# Side-chain changes in a nanobody against a beta/gamma crystallin domain protein

The target was a Streptomyces killer toxin-like beta/gamma crystallin domain-containing protein from Actinomycetes, possibly a single domain of it. The site spanned strands and neighbouring loops, mixing acidic side chains with aromatic and other nonpolar ones.

Target sequence: MKRTVKRSVLSALTTLGAAISLTLVTSPQAHAIDMVECGPSDFLTVNWHIEYGGSWSTEKSCFANAGEFDMDVMGTEWLDSISTGNNRVQWWGDGRWQPDTPIGKNTVYTFPNHPGGVALDWIRIL

Starting nanobody (VHH) sequence: QWQLVESGGGLVQAGGSLRLSCTASGFTIRFKFMGWYRQTAGNEREWVAFINPEGRTVYADSVKGRFTISRDNAKNTVYLQMNSLKPEDTAVYYCATRGYSSSRFGAYWGQGTPVTVSS

Backbone model:
């Protein structure tokens, strides 16, 4: 049996008559942005670090799918570089999404004037 | 619905050990940053330990060398091994996670598991 269900069957169903529209369908769950195993060059790669009361963790995280991902892990989060892979990318820091024109595909974006990184709250794949 | 359930707390003498567990349901911890926090009456919750998806750990200075956070992704569970316990470790211990991009989750907390360390 094929998996319809990129859309088709909302399933409970079926109040009669009331369902003039529900079978649907569910698509296969389109995944929101989430972390994925690093390795493939198509993924967004974020190099960042987290401060916890004088302690520090250097992180490399990889992401796929469009959306906004909350980078807050209840420390102070700093963005060190981005490799966009097959993605157009922005980050939220200092109260805005930046850069105004998203970072294009296949781009390594760095912060040479900010050796401690820039503020990081959210990452976005468009 | 996302849930975190802590267990393993109890009463222990100073110098003793306890192992706390935190089991998640409704989501996988595989790519989540997981943390342990603790709270005493009348105070804000205090961060204790953190583990990233690949198993890298960071600890508060007050517990370094005594506590170990670990994860078992197959059991969807995070652990806190607490050794050389001191009376000041007495608190309710909470497991927590954050970060789901398409909604404004804030922190997800369990109900807490109380730990009492007697002198």
């Amino acid at each position: 049996m094929k998996r319809t269900v990129k859309r088709s069957v909302l399933s409970a169903l079926t109040t009669l008559g009331a369902a003039i529209s529900l079978t649907l369908v569910t698509s296969p769950q389109a995944h929101a942005i989430d972390m994925v195993e690093c390795g493939p060059s198509d993924f967004l790669t974020v190099n960042w670090h987290i401060e916890y009361g004088g302690s520090w963790s250097t992180e490399k995280s990889c992401f796929a799918n469009a959306g906004e991902f909350d980078m807050d892990v209840m420390g102070t989060e700093w963005l060190d570089s981005i490799s966009t892979g097959n993605n157009r990318v922005q980050w939220w820091g200092d109260g805005r999404w930046q850069p105004d024109t998203p970072i294009g595909k296949n781009t390594v974006y760095t912060f040479p004037n900010h050796p401690g990184g820039v503020a990081l709250d959210w990452i976005r794949i468009l | 619905q996302w849930q975190l359930v802590e267990s393993g707390g109890g009463l222990v003498q100073a110098g003793g050990s306890l192992r706390l567990s935190c089991t998640a349901s409704g989501f996988t911890i595989r790519f989540k940053f997981m943390g342990w926090y603790r709270q005493t009456a009348g105070n804000e919750r205090e961060w204790v330990a953190f583990i990233n998806p690949e198993g890298r750990t960071v600890y508060a200075d007050s517990v370094k060398g005594r506590f170990t956070i670990s994860r078992d992704n197959a059991k969807n569970t995070v652990y806190l091994q607490m050794n050389s316990l001191k009376p000041e470790d007495t608190a309710v211990y909470y497991c927590a996670t954050r970060g789901y991009s398409s909604s404004r989750f804030g922190a997800y907390w369990g109900q807490g598991t109380p730990v009492t360390v007697s002198s």

Residues are numbered sequentially along each chain, without an antibody numbering scheme. All structures and effects on binding were computed, and none was measured. Each mutant was made from the baseline, the best design so far, and compared with it. All changes were in the binder.

## 1. G99S+Y100F+S101G

In the binder's CDR3 loop, G99 and Y100 only grazed the target, while S101 touched target E68 and F69 and hydrogen-bonded to the E68 backbone. The mutant did essentially nothing to predicted binding and was not kept. F100 settled among target residues including M35, W48, F69 and V73, and G101 made a backbone hydrogen bond with target D70. Lost contacts, including binder F33 against target M35, may have offset these additions.

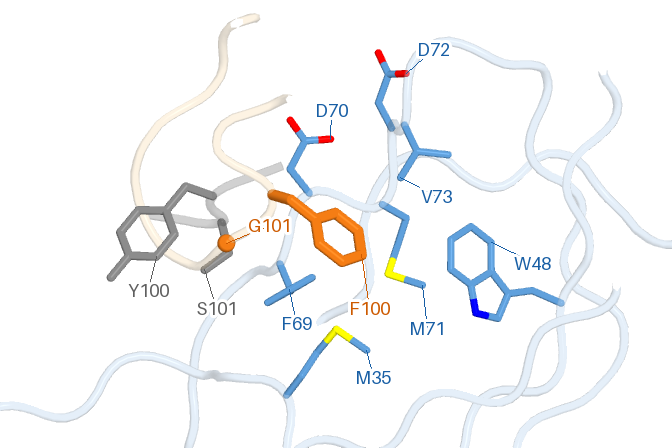
Y100F and S101G near target W48, F69 and D70, with the old binder laid onto the new pose (old side chains gray, new ones orange, target residues blue). The close-ups each come from a single predicted structure, whose polar contacts are dashed; the description keeps to bonds found in a majority of the models.

## 2. S101W+S102I+S103M

Binder S101 lay against target E68 and F69, while S102 and S103 brushed target E68 and W122, respectively. The predicted effect on binding was a decrease. The mutant could not be placed reliably, so its contacts were unknown. Replacing a run of small polar residues with bulky ones may have crowded the loop.

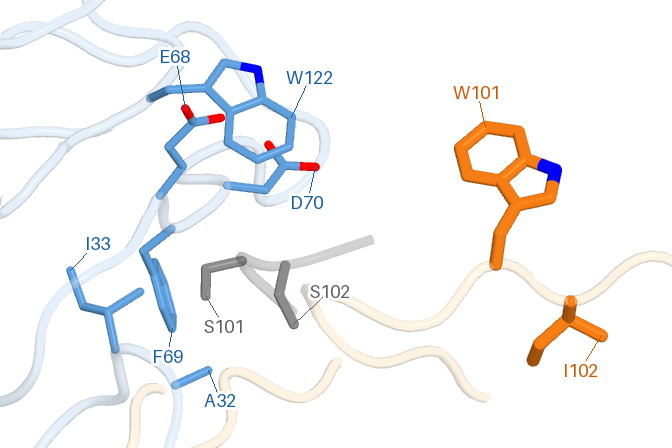
S101W and S102I laid onto the earlier pose, near target E68, F69 and W122.

## 3. F31Y

F31, in CDR1, rested on target loop residues M35, V36 and E37. Compared with the baseline, F31Y showed a loss of predicted affinity, and no dependable pose emerged. Tyrosine adds only a hydroxyl, which suggested that this spot lacked room or a partner for a polar group.

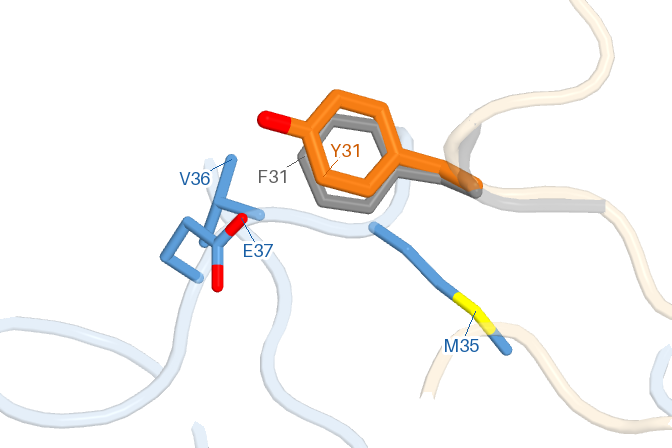
F31Y laid onto the earlier pose beside target M35, V36 and E37.

## 4. F31H

Histidine replaced the same phenyl ring against target M35, V36 and E37. This reduced predicted binding and left the pose uncertain. Because histidine is smaller than phenylalanine and tyrosine is larger, added polarity seemed a better shared explanation than size.

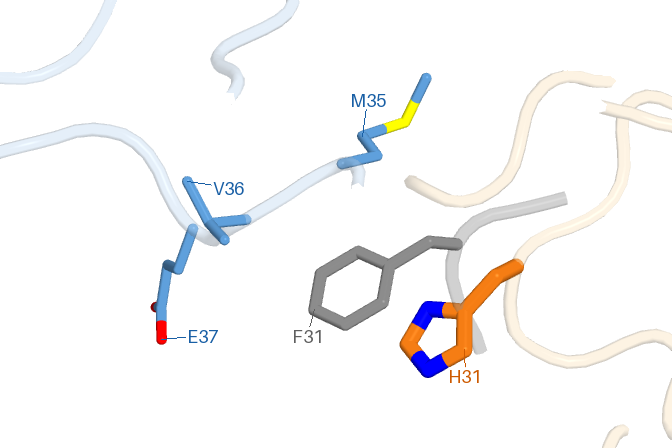
F31H beside target M35, V36 and E37.

## 5. N52S+P53G+G99R

In CDR2, N52 hydrogen-bonded to target E59 and P53 made no consistent contact, while G99 in CDR3 skimmed target F69 and D70. The computed result was a decrease in binding, with no trustworthy structure to explain it. Removing a proline and a glycine could have altered the shapes of both loops, but no single change could be blamed.

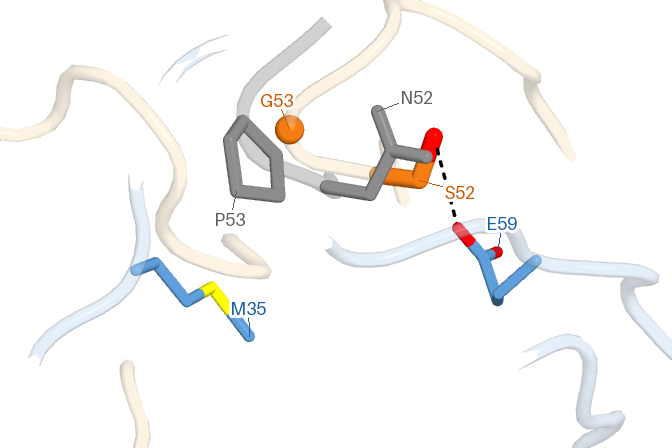
N52S and P53G near target M35 and E59.

## 6. F33D

Binder F33 sat against target M35, W48, E59 and V73. Relative to the baseline, F33D lost predicted affinity. Its placement was unresolved, but aspartate would probably have given up nonpolar packing while bringing a negative charge close to target E59.

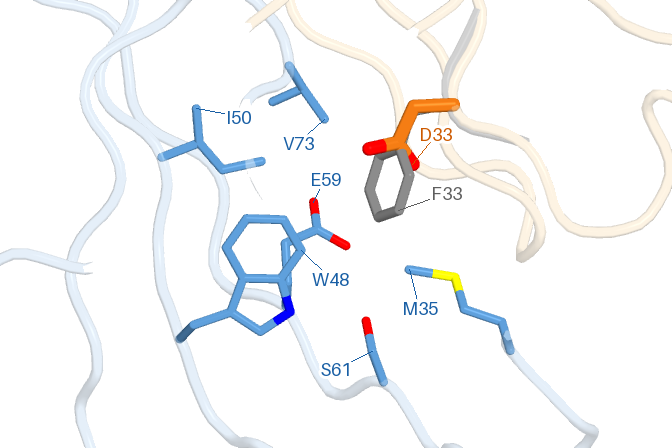
F33D laid onto the earlier pose among target M35, W48, E59 and V73.

## 7. V58K

V58, in CDR2, leaned on target Y52 and S57. V58K reduced modelled binding and yielded no reliable pose. A long, charged lysine may have fitted poorly where compact valine had covered the target tyrosine, even though the wider site was acidic.

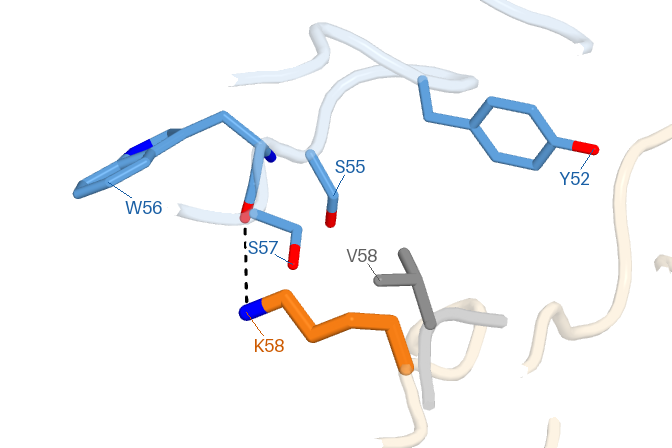
V58K near target Y52, S55, W56 and S57.

## 8. F50M+N52S+Y100F

Binder F50 contacted target I50, Y52 and V73, N52 hydrogen-bonded to target E59, and Y100 grazed target D34 and D70. The prediction was a large increase in binding, and this mutant became the baseline.

The binder shifted, leaving M50 on target Y52, S52 just reaching target E59, and F100 against target F69. Binder V58 also gained contact with target S55, and binder A96 with target M74. Less bulk in CDR2 and a less polar ring in CDR3 may have allowed better seating. N52S and Y100F had each appeared earlier in combinations that brought no gain, so the accompanying changes apparently mattered.

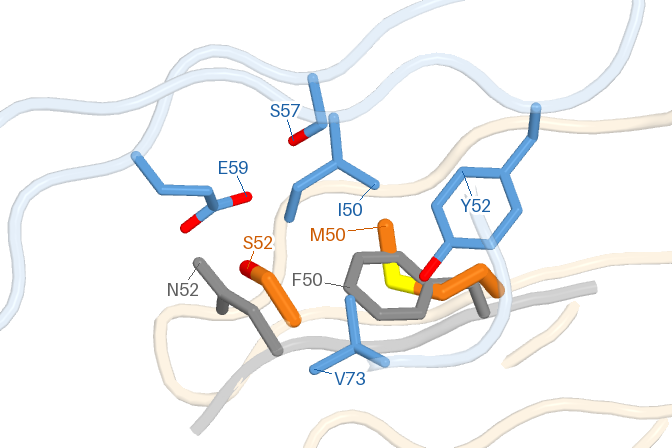
F50M and N52S near target I50, Y52, E59 and V73.

## 9. M50F+R56N+V58F

In the new baseline, M50 touched target Y52, and V58 touched target Y52, S55 and S57. Binder R56 formed a salt bridge with target E59 and a hydrogen bond to the target T58 backbone. The mutant showed lower predicted affinity and was set aside.

In a shifted pose, N56 hydrogen-bonded along target S57 to E59. F50 met target I50, V73 and M74, and F58 met target I50, W56 and S57. Neither ring retained the contact with target Y52, so their combined bulk may have displaced the binder.

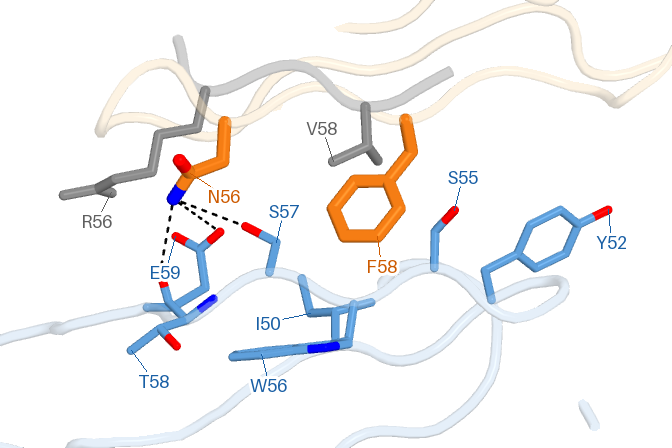
V58F and R56N near target I50, Y52 and S55 through E59.

## 10. M50F+R56N+A107T

Binder M50 lay on target Y52, R56 engaged target T58 and E59, and A107 touched target M74. Together the changes improved predicted binding, and all were carried into the new baseline.

F50 contacted target Y52 and V73, and T107 stayed against target M74. N56 kept the bond to the target T58 backbone, and both N56 and binder S52 hydrogen-bonded to target E59. These short polar side chains may have more than compensated for the lost salt bridge. The contrast with mutant 9 could have reflected keeping V58, adding T107, or both.

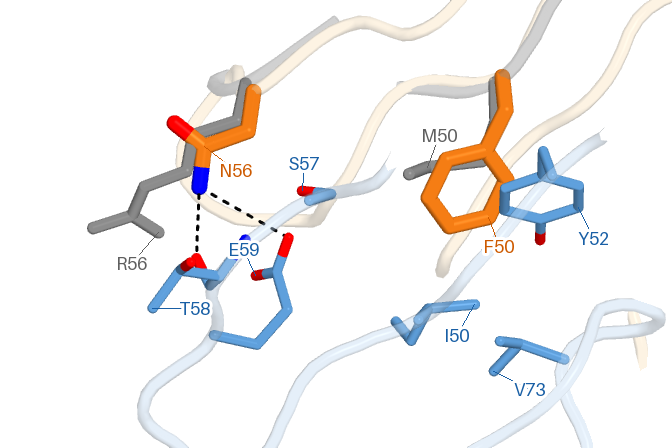
R56N and M50F near target Y52, T58, E59 and V73.

## 11. F33V+F50L+F105L

Binder F33 nestled against target W48, I50, E59 and V73, F50 against target Y52 and V73, and F105 against target W122. The expected effect on binding was a large decrease, and no credible pose was found. Swapping these rings for smaller aliphatic groups probably removed too much packing surface, although their individual costs could not be separated.

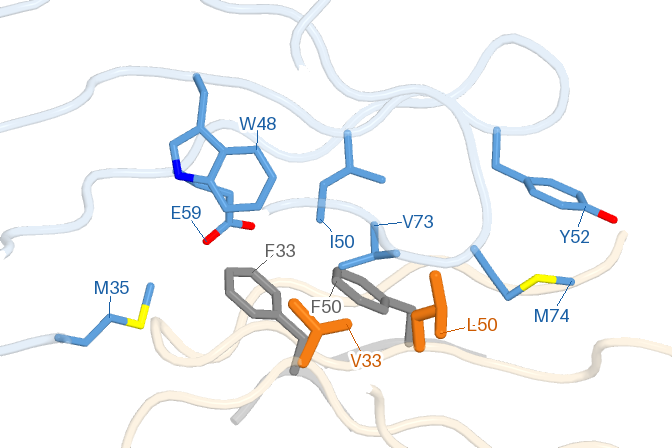
F33V and F50L near target W48, I50, Y52 and V73.

## 12. S52R

Binder S52 hydrogen-bonded to target E59. Against the baseline, S52R showed a large loss of predicted affinity and could not be positioned with confidence. Arginine can pair with glutamate, but it was probably too long for a gap that serine already spanned.

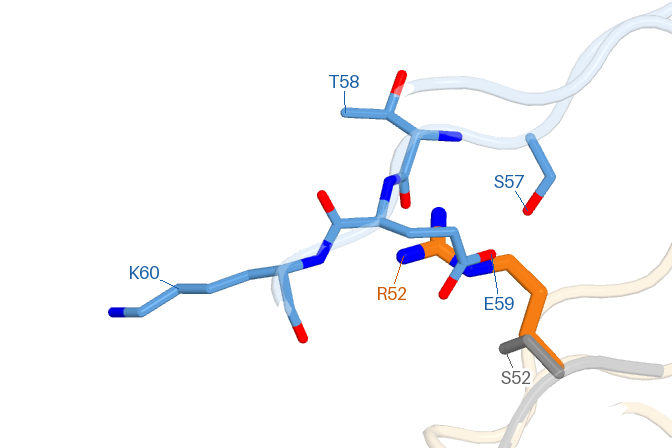
S52R laid onto the earlier pose beside target S57 through K60.

## 13. F33M

The ring of binder F33 touched target W48, I50, E59 and V73. F33M sharply reduced predicted binding. The binder moved, and M33 retained target I50 and V73 but lost W48 and E59. Alongside the aspartate and valine mutants, this suggested that the position needed a broad aromatic ring and that hydrophobicity alone was insufficient.

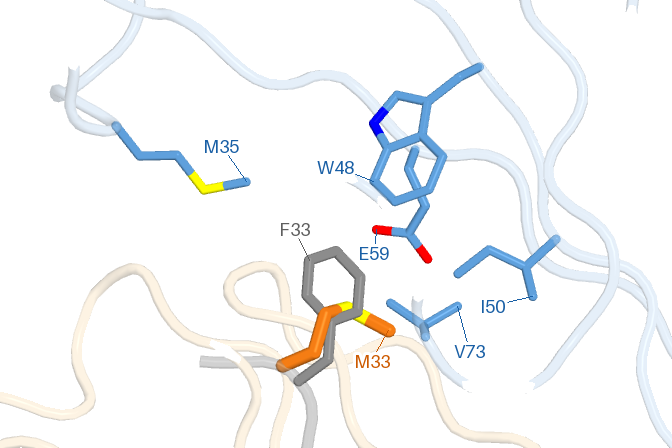
F33M among target W48, I50, E59 and V73.

## 14. F50M

Binder F50 lay against target Y52 and V73. The modelled effect of F50M was an increase in binding, making this the baseline. M50 touched only target Y52, so added contact did not explain the gain, though a slimmer side chain may have eased crowding. The result also implied that mutant 10 had improved through R56N, A107T or both, despite M50F.

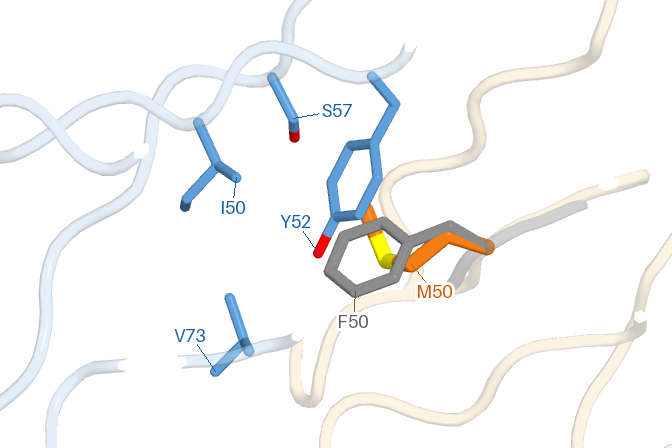
F50M near target I50, Y52, S57 and V73.

## 15. N56V

Binder N56 hydrogen-bonded to target E59 and the target T58 backbone. Compared with the baseline, N56V lost predicted affinity. Valine rested on target S57, but its side chain could form neither bond, which probably accounted for the loss.

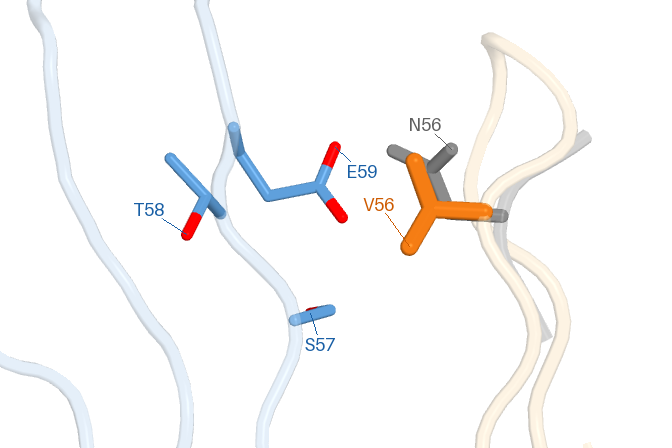
N56V beside target S57, T58 and E59.

## 16. M50V

Binder M50 rested on target Y52. M50V left predicted binding essentially unchanged, and methionine was retained. Valine touched the same tyrosine, suggesting that a modest nonpolar side chain sufficed. Leucine had appeared only alongside changes at binder F33 and F105, so mutant 11 did not contradict this.

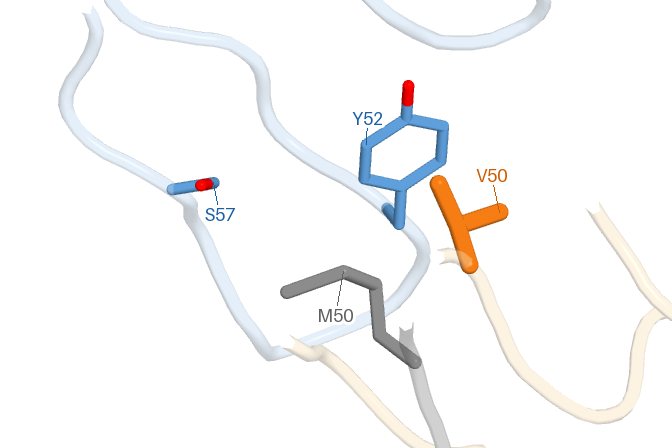
M50V beside target Y52 and S57.

## 17. R98Y

R98, in CDR3, formed salt bridges with target D70 and D72, hydrogen-bonded to the D72 backbone and lay against target M74. The predicted outcome was a large decrease in binding. Y98 touched target V73 instead, and as the binder shifted, its F100 lost target F69 and its V58 lost target S55. Neutral tyrosine could not replace the charge pairing, which had probably anchored the loop.

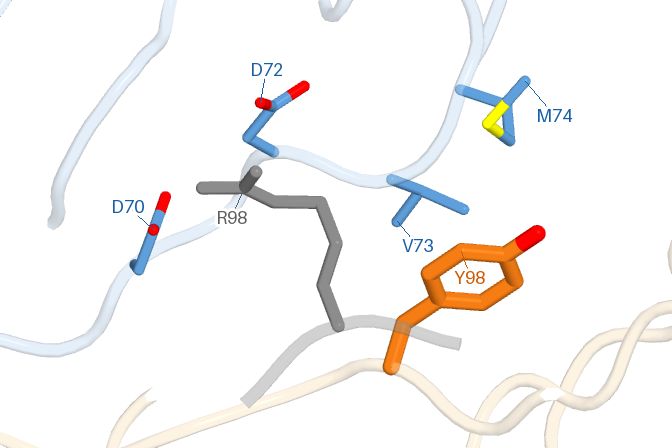
R98Y near target D70, D72, V73 and M74.

## The final design and what the target favored

The best design was mutant 14, which carried F50M+N52S+R56N+Y100F+A107T relative to the start. It was predicted to bind far better than the starting nanobody, with a confidently modelled interface.

Final sequence: QWQLVESGGGLVQAGGSLRLSCTASGFTIRFKFMGWYRQTAGNEREWVAMISPEGNTVYADSVKGRFTISRDNAKNTVYLQMNSLKPEDTAVYYCATRGFSSSRFGTYWGQGTPVTVSS

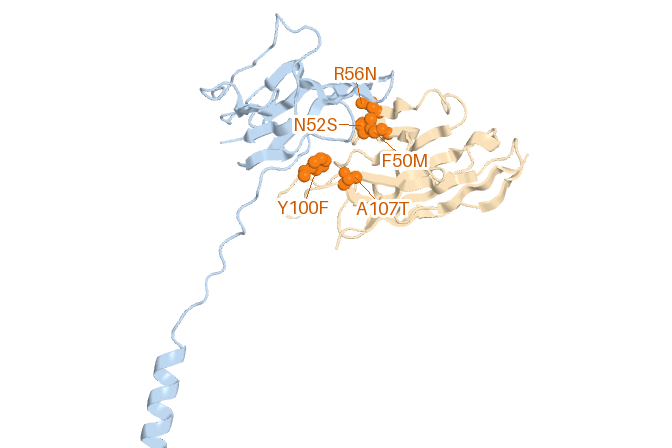
The whole final complex, with the target pale blue, the binder pale orange and side chains that differ from the start as orange spheres.

The predictions favored a binder with arginine at 98 facing target D70 and D72, phenylalanine at 33 against target W48, I50 and V73, and phenylalanine at 31 on the target loop from M35 to E37. Around target Y52, they favored modest nonpolar residues: methionine or valine at binder position 50 and valine at 58. Near target T58 and E59, they favored short hydrogen-bonding side chains such as binder S52 and N56.

Binder F100 against target F69 and F105 against target W122 belonged to the best interface, though neither was tested alone. Binder R30, Y37, W47 and K64 supplied further contacts and were never varied.

The changes to avoid, by these predictions, were polar rings at binder position 31, loss of the ring at 33, a long side chain at 52, loss of hydrogen bonding at 56, lysine and possibly phenylalanine at 58, and removal of the positive charge at 98.